A tyrosine near the end of the last helix marked one edge of the binding site on the target, an ArsR-family bacterial regulatory protein from Methanomicrobiales. The binder was an 89-residue miniprotein. All structures and binding effects were computed, not measured.

Target sequence: MIRQVVLKQVERPVTATRSDDLCWFCDSLGIDNGRDLDHVATKVIISLLENLPDRRGIPVEQIASELAVSGPRVNHHIRNLIETGLVYRHKQKIYIRGSSLRSMIREIRKDTMRILDDLELAAAQLDEAYGIINR

Starting binder sequence: GHPELGEKTLAQFPKGSTLEDAARYLADRLPGTSVADARKKIDASLAAMKKKIPNSKVYLAKFKVGDYNVTLVVTADDKVEIAVIYREN

The two are predicted to dock like this:
């Protein structure tokens, strides 16, 4: 499975309601890539976030029903959300990765650091190939 | 999101991912390209880099897809490890 981190610089809403703040948060993480015209992926995340901490996970069928979207279409978006590291699937239920917005960001930070570590290794190999002396 | 604001994606591919896997990923994520078109860009960039530094253990395949700048980290045996994608402004 591909693991990815998406970061967008999005202007913070001037008048912040909880809903506007949650949309800004999701947009900043690249949940809506412009191909999801009904914003299904964002709606999934908002629904999960609005039910914290009382939810132990939401069945995919319940998500599809609540959003009035077909099961296959919901599964497409859930797969993409899992790839971004924002949610995970366990025993037919969908969970937010982490137990809070803060802990979700901590997990994204860990993912980012792993990718940067591998990039640093690749950079060192390129330095060697080009004869660049690291000081 | 705001179209003039920066967007960056860091992606880590499973070990053993092929150039075709990377082309499919790009076609799925980025507007205005097909798998075949993305693969052509990957192949051309790698061929050029292998000519410049033929004994390297790793290569950077760099190219544009629309307004997106793409860099793939590719091993000498053509396995893709990482994609860095960004759009400025």
């Amino acid at each position: 499975m591909i693991r990815q981190v998406v970061l967008k610089q999005v202007e913070r809403p001037v008048t912040a309601t909880r809903s506007d703040d949650l949309c800004w948060f999701c947009d900043s993480l690249g949940i809506d890539n412009g191909r999801d015209l009904d914003h299904v992926a964002t709606k999934v995340i908002i629904s999960l976030l609005e039910n914290l901490p009382d939810r132990r996970g939401i069945p995919v069928e319940q998500i599809a029903s609540e959003l009035a979207v077909s099961g296959p279409r919901v599964n497409h978006h859930i797969r993409n959300l899992i790839e971004t590291g924002l949610v995970y699937r366990h025993k037919q239920k969908i969970y937010i990765r982490g137990s809070s917005l803060r802990s979700m960001i901590r997990e994204i930070r860990k993912d980012t650091m792993r990718i940067l570590d591998d990039l640093e290794l690749a950079a060192a190999q390129l330095d060697e190939a080009y004869g660049i002396i690291n000081r | 999101g705001h179209p003039e604001l920066g967007e960056k994606t860091l992606a880590q591919f499973p070990k053993g991912s092929t150039l075709e896997d990377a082309a499919r990923y790009l076609a799925d994520r980025l507007p205005g390209t097909s798998v075949a078109d993305a693969r052509k860009k990957i192949d051309a960039s790698l061929a050029a880099m292998k000519k410049k530094i033929p004994n390297s253990k790793v290569y950077l395949a760099k190219f544009k897809v629309g307004d997106y700048n793409v860099t793939l980290v590719v091993t000498a045996d053509d396995k893709v490890e990482i994609a860095v994608i960004y759009r400025e402004n």

The binder's first strand paired with the target's N-terminal strand through backbone hydrogen bonds to R3, V5, L7 and Q9. Its sheet and an adjoining loop covered the target helix from I115 to that tyrosine, Y130. Each mutant was made from and compared with the best design at the time, called the parent sequence.

## Mutant 1

The change was I to E at position 82, in the fourth strand, where isoleucine lay against target D118 and L119. Predicted affinity showed a large decline from the parent sequence, and no reliable complex emerged. A carboxylate was probably ill suited to a site between an acid and a leucine.

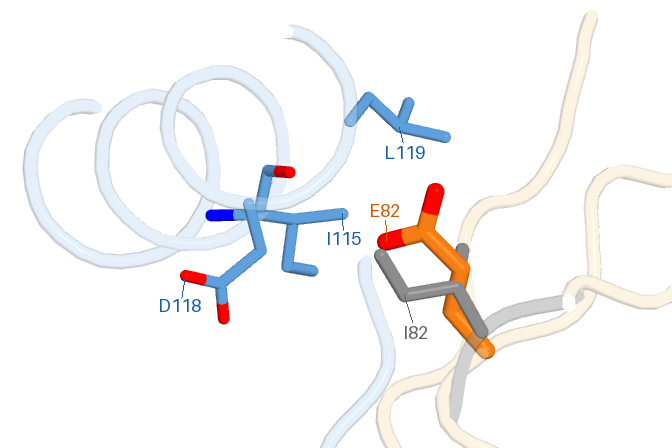
I to E at position 82, overlaid on the parent pose, with the old side chain gray, the new one orange, and target I115, D118 and L119 blue. The close-ups each come from a single predicted structure, whose polar contacts are dashed; the discussion ignores those that don't recur across predictions.

## Mutant 2

The changes were E to K at position 7, P to F at 14, D to E at 28 and L to A at 60. Binder E7 had touched target K8, P14 had touched M1 and I2, and L60 had touched L126, while D28 had no steady partner. Predicted binding dropped sharply, and the binder could not be placed with confidence. Repulsion from target K8 or lost cover over L126 may have contributed.

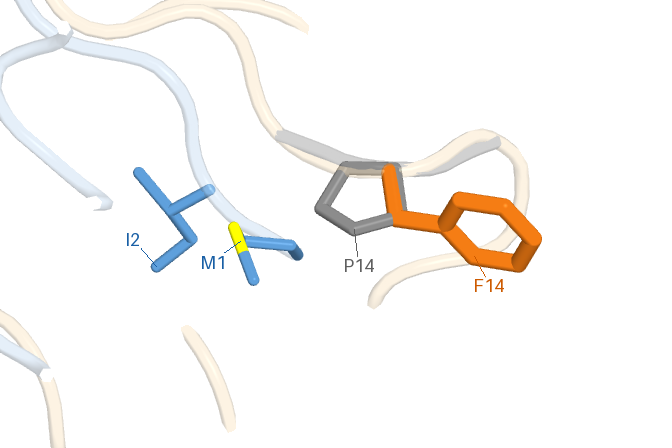
P to F at position 14, overlaid on the parent pose beside target M1 and I2.

## Mutant 3

A to E at position 11 replaced a first-strand alanine that only grazed target I2, R3 and Q4. The change appeared highly detrimental to modelled binding. No dependable pose remained to explain why, although a larger, charged side chain may have disturbed the strand pairing.

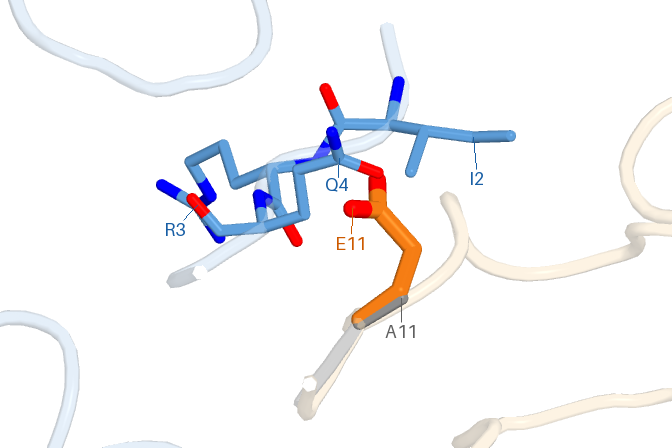
A to E at position 11, overlaid on the parent pose beside target I2, R3 and Q4.

## Mutant 4

This mutant combined P to K at position 3, a loop site with no steady contact, and L to Y at position 5, where leucine rested on target Q9. The pair raised predicted affinity and was carried forward. Binder K3 formed a backbone hydrogen bond with target E11, Y5 formed one with Q9, and both lay against E11. Lysine has the backbone NH that proline lacks, which may have helped extend the pairing, but neither change was tested alone.

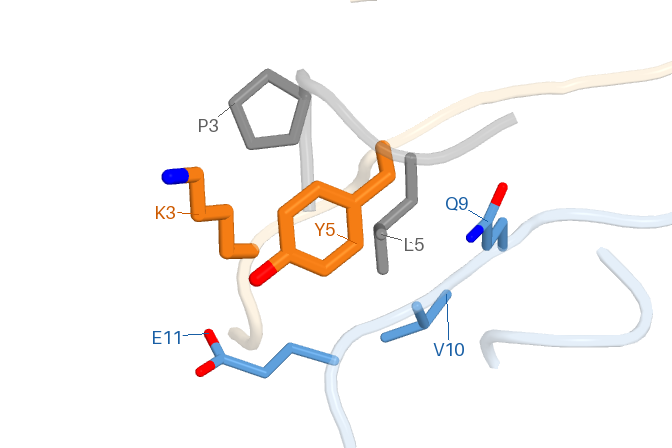
L to Y at position 5 and P to K at position 3, with target Q9, V10 and E11.

## Mutant 5

The changes were E to K at position 7 and, in loops, F to L at 13, I to V at 53 and K to R at 57. Binder E7 had contacted target K8, F13 had met I2, I53 had met A129 and Y130, and K57 had met Q125. Computed affinity declined steeply from the parent sequence, leaving no trustworthy complex. The lysine near target K8, shared with mutant 2, was a plausible but unproven cause.

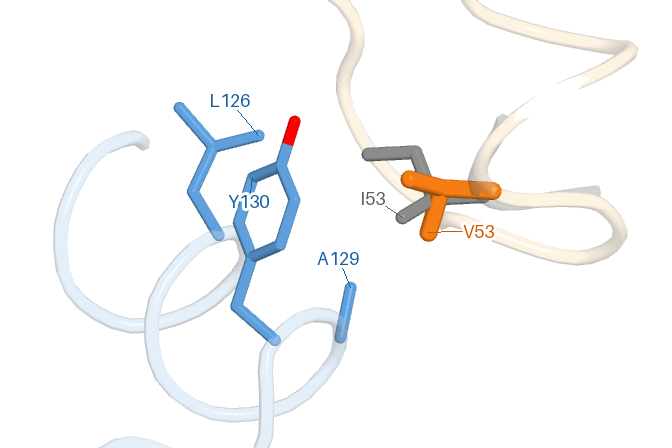
I to V at position 53, overlaid on the parent pose beside target L126, A129 and Y130.

## Mutant 6

Y to F at position 5 accompanied F to Y at position 13. Binder Y5 had lain along target Q9 and E11, and F13 against I2. Predicted binding fell heavily, and the binder's placement became uncertain. One hydroxyl was removed and another added, and the contacts did not reveal which mattered.

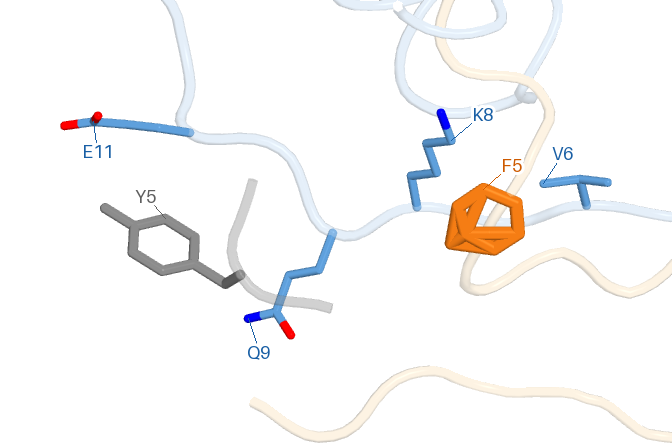
Y to F at position 5, overlaid on the parent pose beside target V6, K8, Q9 and E11.

## Mutant 7

K to L at position 8 altered a first-strand residue whose backbone hydrogen-bonded to target L7. The change appeared beneficial to predicted binding and was kept. The same bond persisted, so the contacts did not explain the gain. A moderately sized nonpolar side chain may have suited the neighborhood of target L7 better than a charged one.

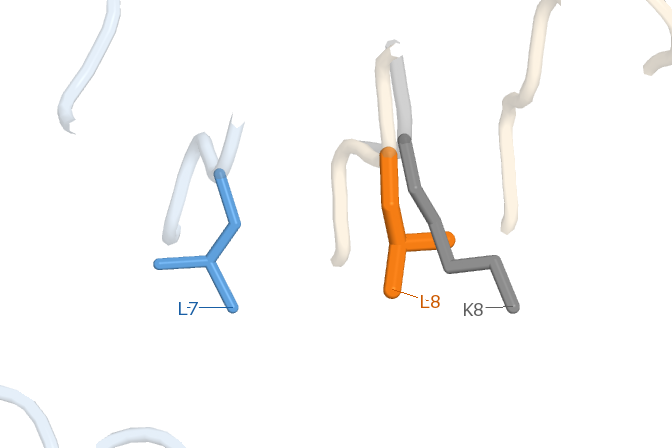
K to L at position 8, with target L7.

## Mutant 8

The changes were E to D at position 4, Y to P at 5, T to D at 9 and S to F at 56. Binder E4 had formed a salt bridge with target K8, Y5 had bonded to Q9 and E11, T9 had touched V6, and S56 had skimmed the last helix. Together they greatly lowered predicted affinity, and no credible pose was found. Proline cannot donate a backbone hydrogen bond and aspartate is a poor strand former, so the pairing may have failed.

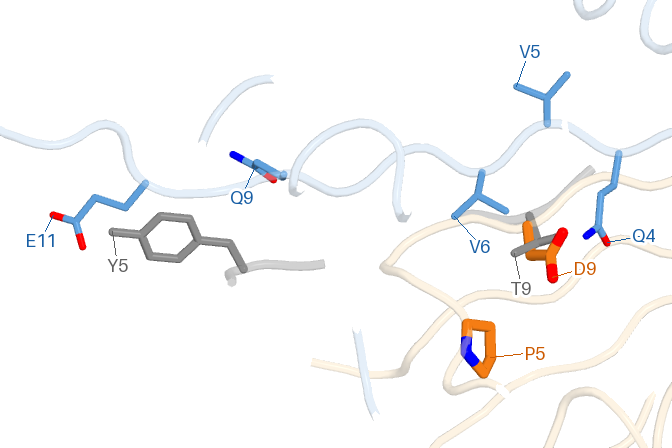
Y to P at position 5 and T to D at position 9, overlaid on the parent pose beside target Q4, V5, V6, Q9 and E11.

## Mutant 9

H to M at position 2 came with G to Y at position 6. Binder H2, in the N-terminal loop, had contacted target V10, P13, W24 and D27, and G6 had paired with Q9. Predicted affinity showed no real departure from the parent sequence, which was retained. M2 gained target C23 but lost P13 and a hydrogen bond to the W24 backbone. Y6 kept the Q9 bond, which required only its backbone.

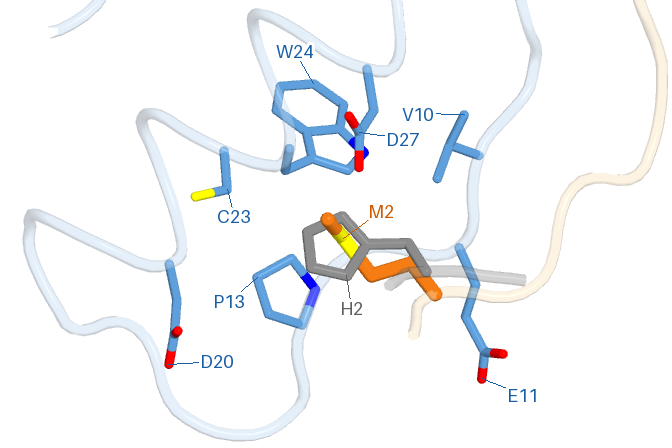
H to M at position 2, with target V10, P13, C23, W24 and D27.

## Mutant 10

The changes were H to R at position 2, which touched the patch around target W24, and I to F at position 53, which touched A129 and Y130. Modelled binding stayed about level, and neither change was kept. Binder R2 formed a salt bridge with target D27 but left P13 and W24, while F53 held only Y130. Gains and losses may have cancelled.

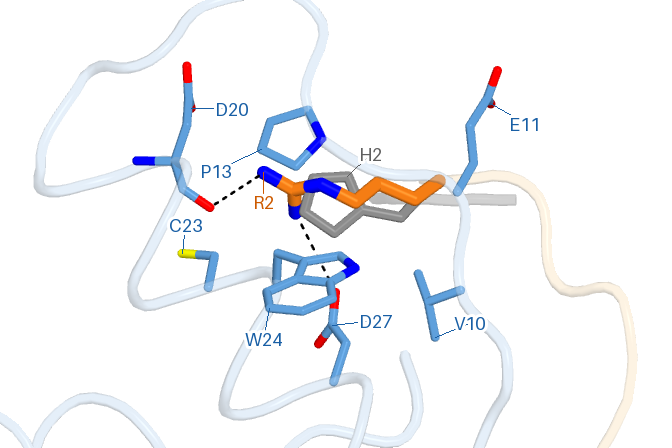
H to R at position 2, with target V10, P13, W24 and D27.

## Mutant 11

This mutant carried G to Y at position 6, M to Q at 49, I to V at 53 and L to F at 60. Binder G6 had paired with target Q9, M49 in the second helix had touched Y130, I53 had touched A129 and Y130, and L60 in the second strand had touched L126. The set appeared beneficial to predicted binding and defined the new parent sequence.

Binder F60 spanned target L119, A122, A123 and L126, Q49 met L126, and Y6 and V53 kept the earlier contacts. The ring plausibly filled the space that two small alanines left between the leucines, although its contribution was not isolated.

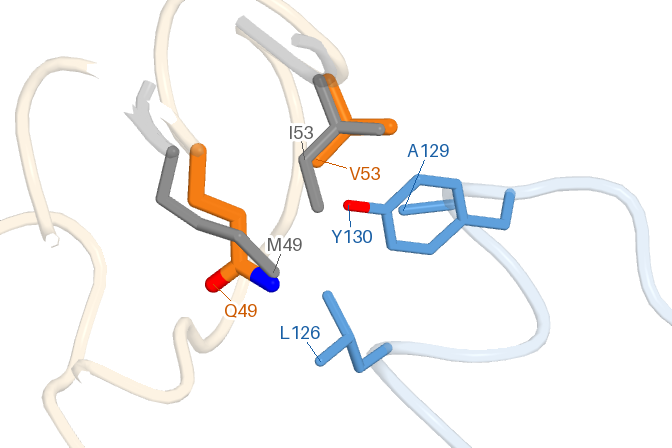
I to V at position 53 and M to Q at position 49, with target L126, A129 and Y130.

## Mutant 12

E to Q at position 7 was paired with R to E at position 29. Binder E7 had lain against target K8, and R29, in the first helix, had formed a salt bridge with E83. The changes lowered predicted affinity. Q7 touched target V6 and K8, while E29 sat close to the like charge of E83. That repulsion, or the loss of a negative charge beside K8, could have been responsible.

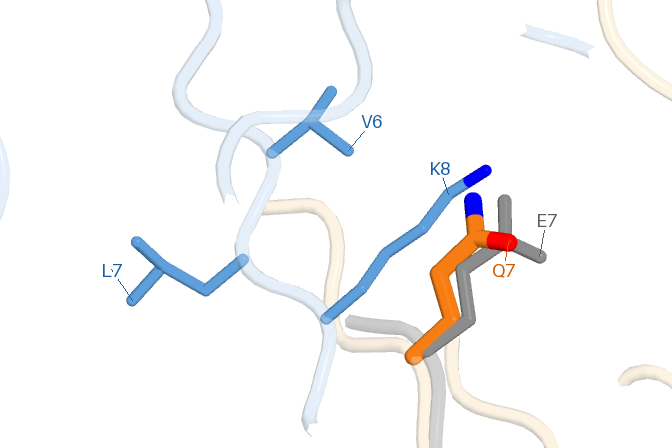
E to Q at position 7, with target V6, L7 and K8.

## Mutant 13

The changes were E to Q at position 7, L to V at 8, F to Y at 13 and F to L at 60. The first three sites had contacted target K8, L7 and I2, respectively, and F60 had spanned L119 to L126. Computed affinity fell far below that of the parent sequence. The first three kept their partners, but L60 reached only L126, and binder Q49 lost that residue. Reduced cover of the helix probably explained part of the decline.

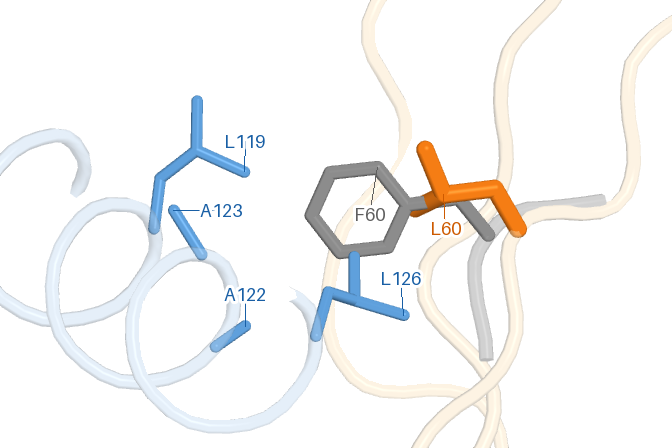
F to L at position 60, with target L119, A122, A123 and L126.

## Mutant 14

H to M at position 2 was made alone. The histidine had touched target V10, P13, C23 and W24 and hydrogen-bonded to D27. Predicted binding held roughly steady, and the parent sequence stood. Methionine covered most of the same patch, suggesting that the hydrogen bond was dispensable.

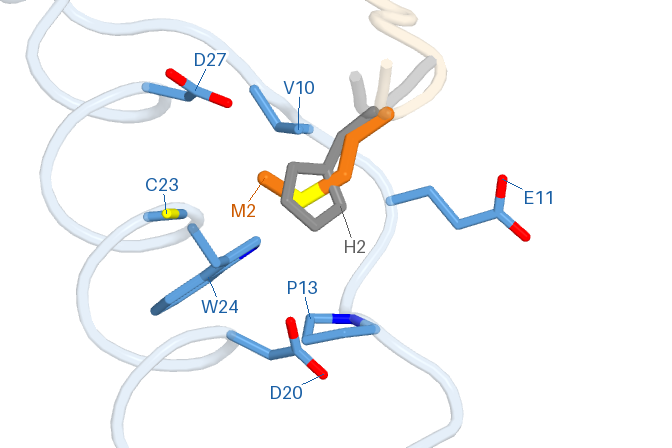
H to M at position 2, with target V10, P13, C23, W24 and D27.

## Mutant 15

Y to L at position 5, Q to M at 49, V to I at 53 and F to L at 60 restored the starting residues. Binder Y5 had lain along target Q9 to E11, and the others along the helix from L119 to Y130. The reversion appeared detrimental to modelled binding. L5 lost target V10, M49 lost L126, and L60 kept only L126, whereas I53 matched the contacts of valine. Thinner nonpolar packing was the likely cause.

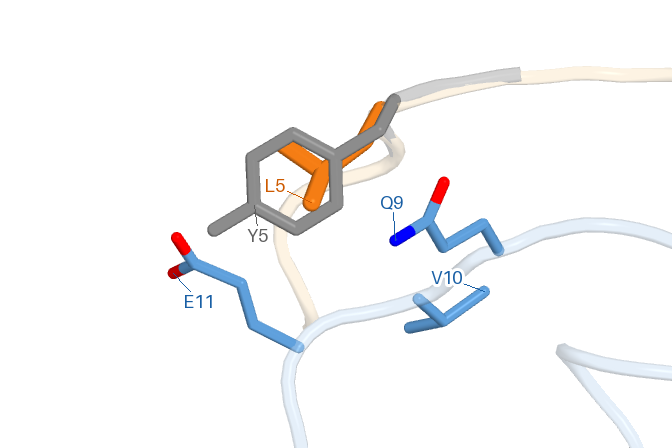
Y to L at position 5, with target Q9, V10 and E11.

## Mutant 16

V to L at position 53 enlarged the loop residue resting on target A129 and Y130. This left predicted affinity essentially unchanged, and valine was retained. Leucine touched the same partners, suggesting that the end of the helix accepted either aliphatic shape.

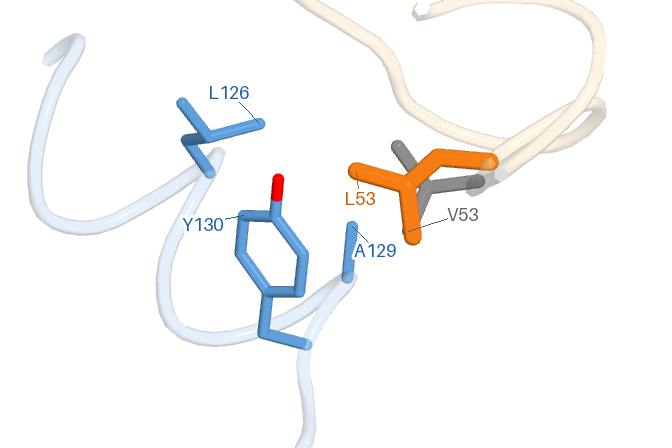
V to L at position 53, with target L126, A129 and Y130.

## Mutant 17

The changes were K to Y at position 3 and L to F at position 8, sites whose backbones bonded to target E11 and L7, respectively. Predicted affinity declined from the parent sequence. Both bonds survived, but Y3 lacked lysine's packing against E11, and binder H2 lost target W24. Either ring may have been too bulky for its site.

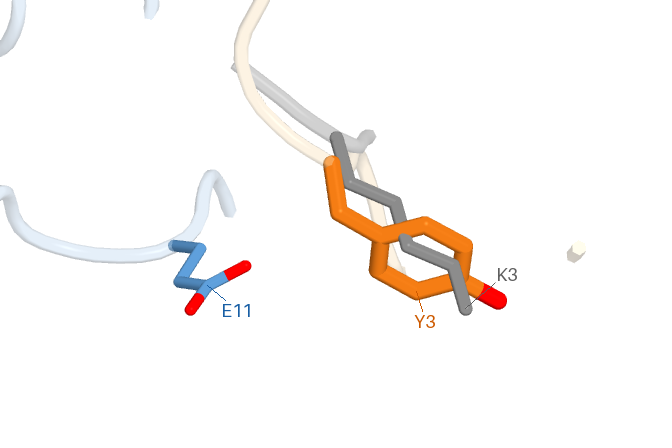
K to Y at position 3, with target E11.

## Mutant 18

D to E at position 28 and R to D at position 29 altered the first helix. Binder D28 had brushed target R35, and R29 had formed the salt bridge with E83. Computed binding remained about level, and neither change was adopted. E28 had no steady partner, and D29 only grazed target Q4. The salt bridge therefore seemed expendable, and the shorter aspartate may have avoided the like-charge encounter seen in mutant 12.

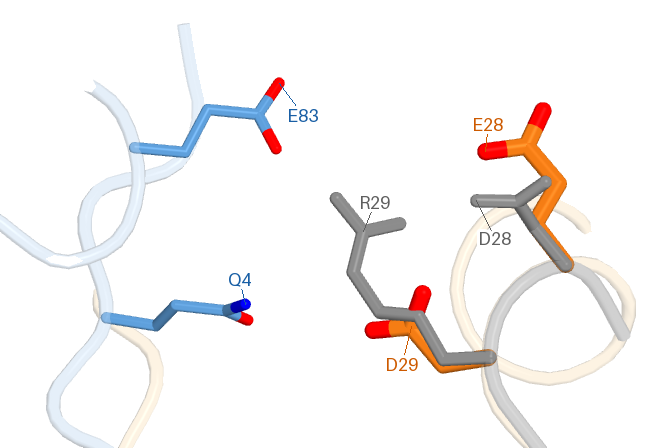
R to D at position 29 and D to E at position 28, with target Q4 and E83.

## Mutant 19

S to A at position 56 removed a hydroxyl from a loop residue in marginal contact with target Q125, L126 and A129. The change appeared inconsequential for predicted binding and was not kept. Alanine stayed at the fringe of the interface, where the hydroxyl had probably added little.

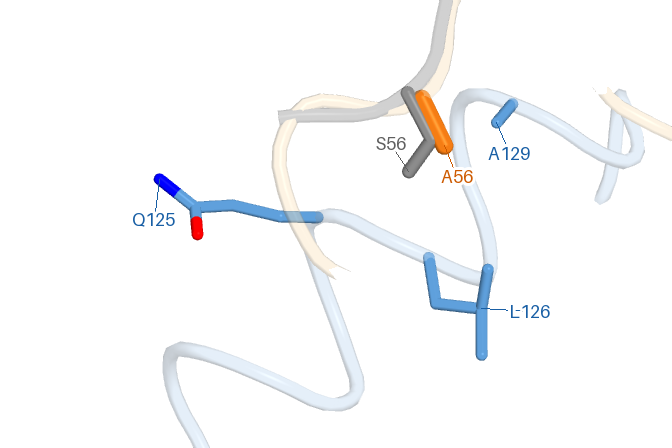
S to A at position 56, with target Q125, L126 and A129.

## Final design and target preferences

The best design was mutant 11, which had a confidently modelled interface and was predicted to bind far better than the start. It carried K3 and Y5 from mutant 4, L8 from mutant 7, and its own Y6, Q49, V53 and F60.

Final binder sequence: GHKEYYELTLAQFPKGSTLEDAARYLADRLPGTSVADARKKIDASLAAQKKKVPNSKVYFAKFKVGDYNVTLVVTADDKVEIAVIYREN

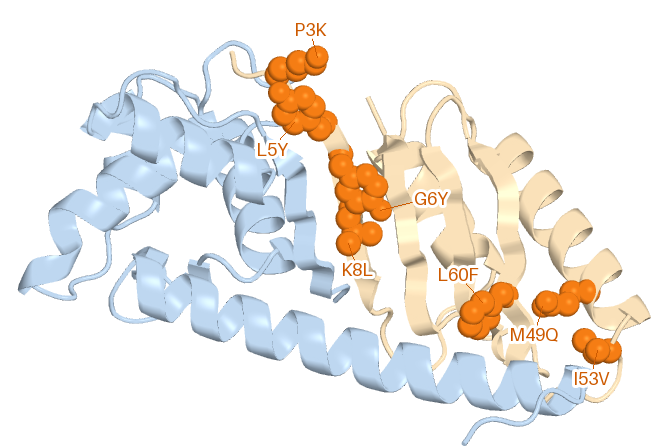
The final complex, with the target pale blue, the binder pale orange, and side chains that differ from the start as orange spheres.

The predictions favored a binder that paired extensively with the target's N-terminal strand, using backbone hydrogen bonds from positions 3, 5, 6, 8, 10 and 12. Along this edge they preferred lysine at 3 together with tyrosine at 5, and leucine at 8. Against the target's last helix they favored a nonpolar face of binder L10, V58, F60, I82 and V84, with the aromatic ring over target A122 and A123, and an aliphatic residue at 53 beside target Y130. Binder positions 2, 6, 28 and 56 tolerated some variation, and the R29 salt bridge appeared optional.

The predictions most clearly disfavored glutamate at binder positions 11 and 82. On the weaker evidence of combined changes, they also argued against proline or aspartate in the pairing strand, replacement of binder E7 or F13, aromatic residues at 3 and 8 together, glutamate at 29 near target E83, and a smaller side chain at 60.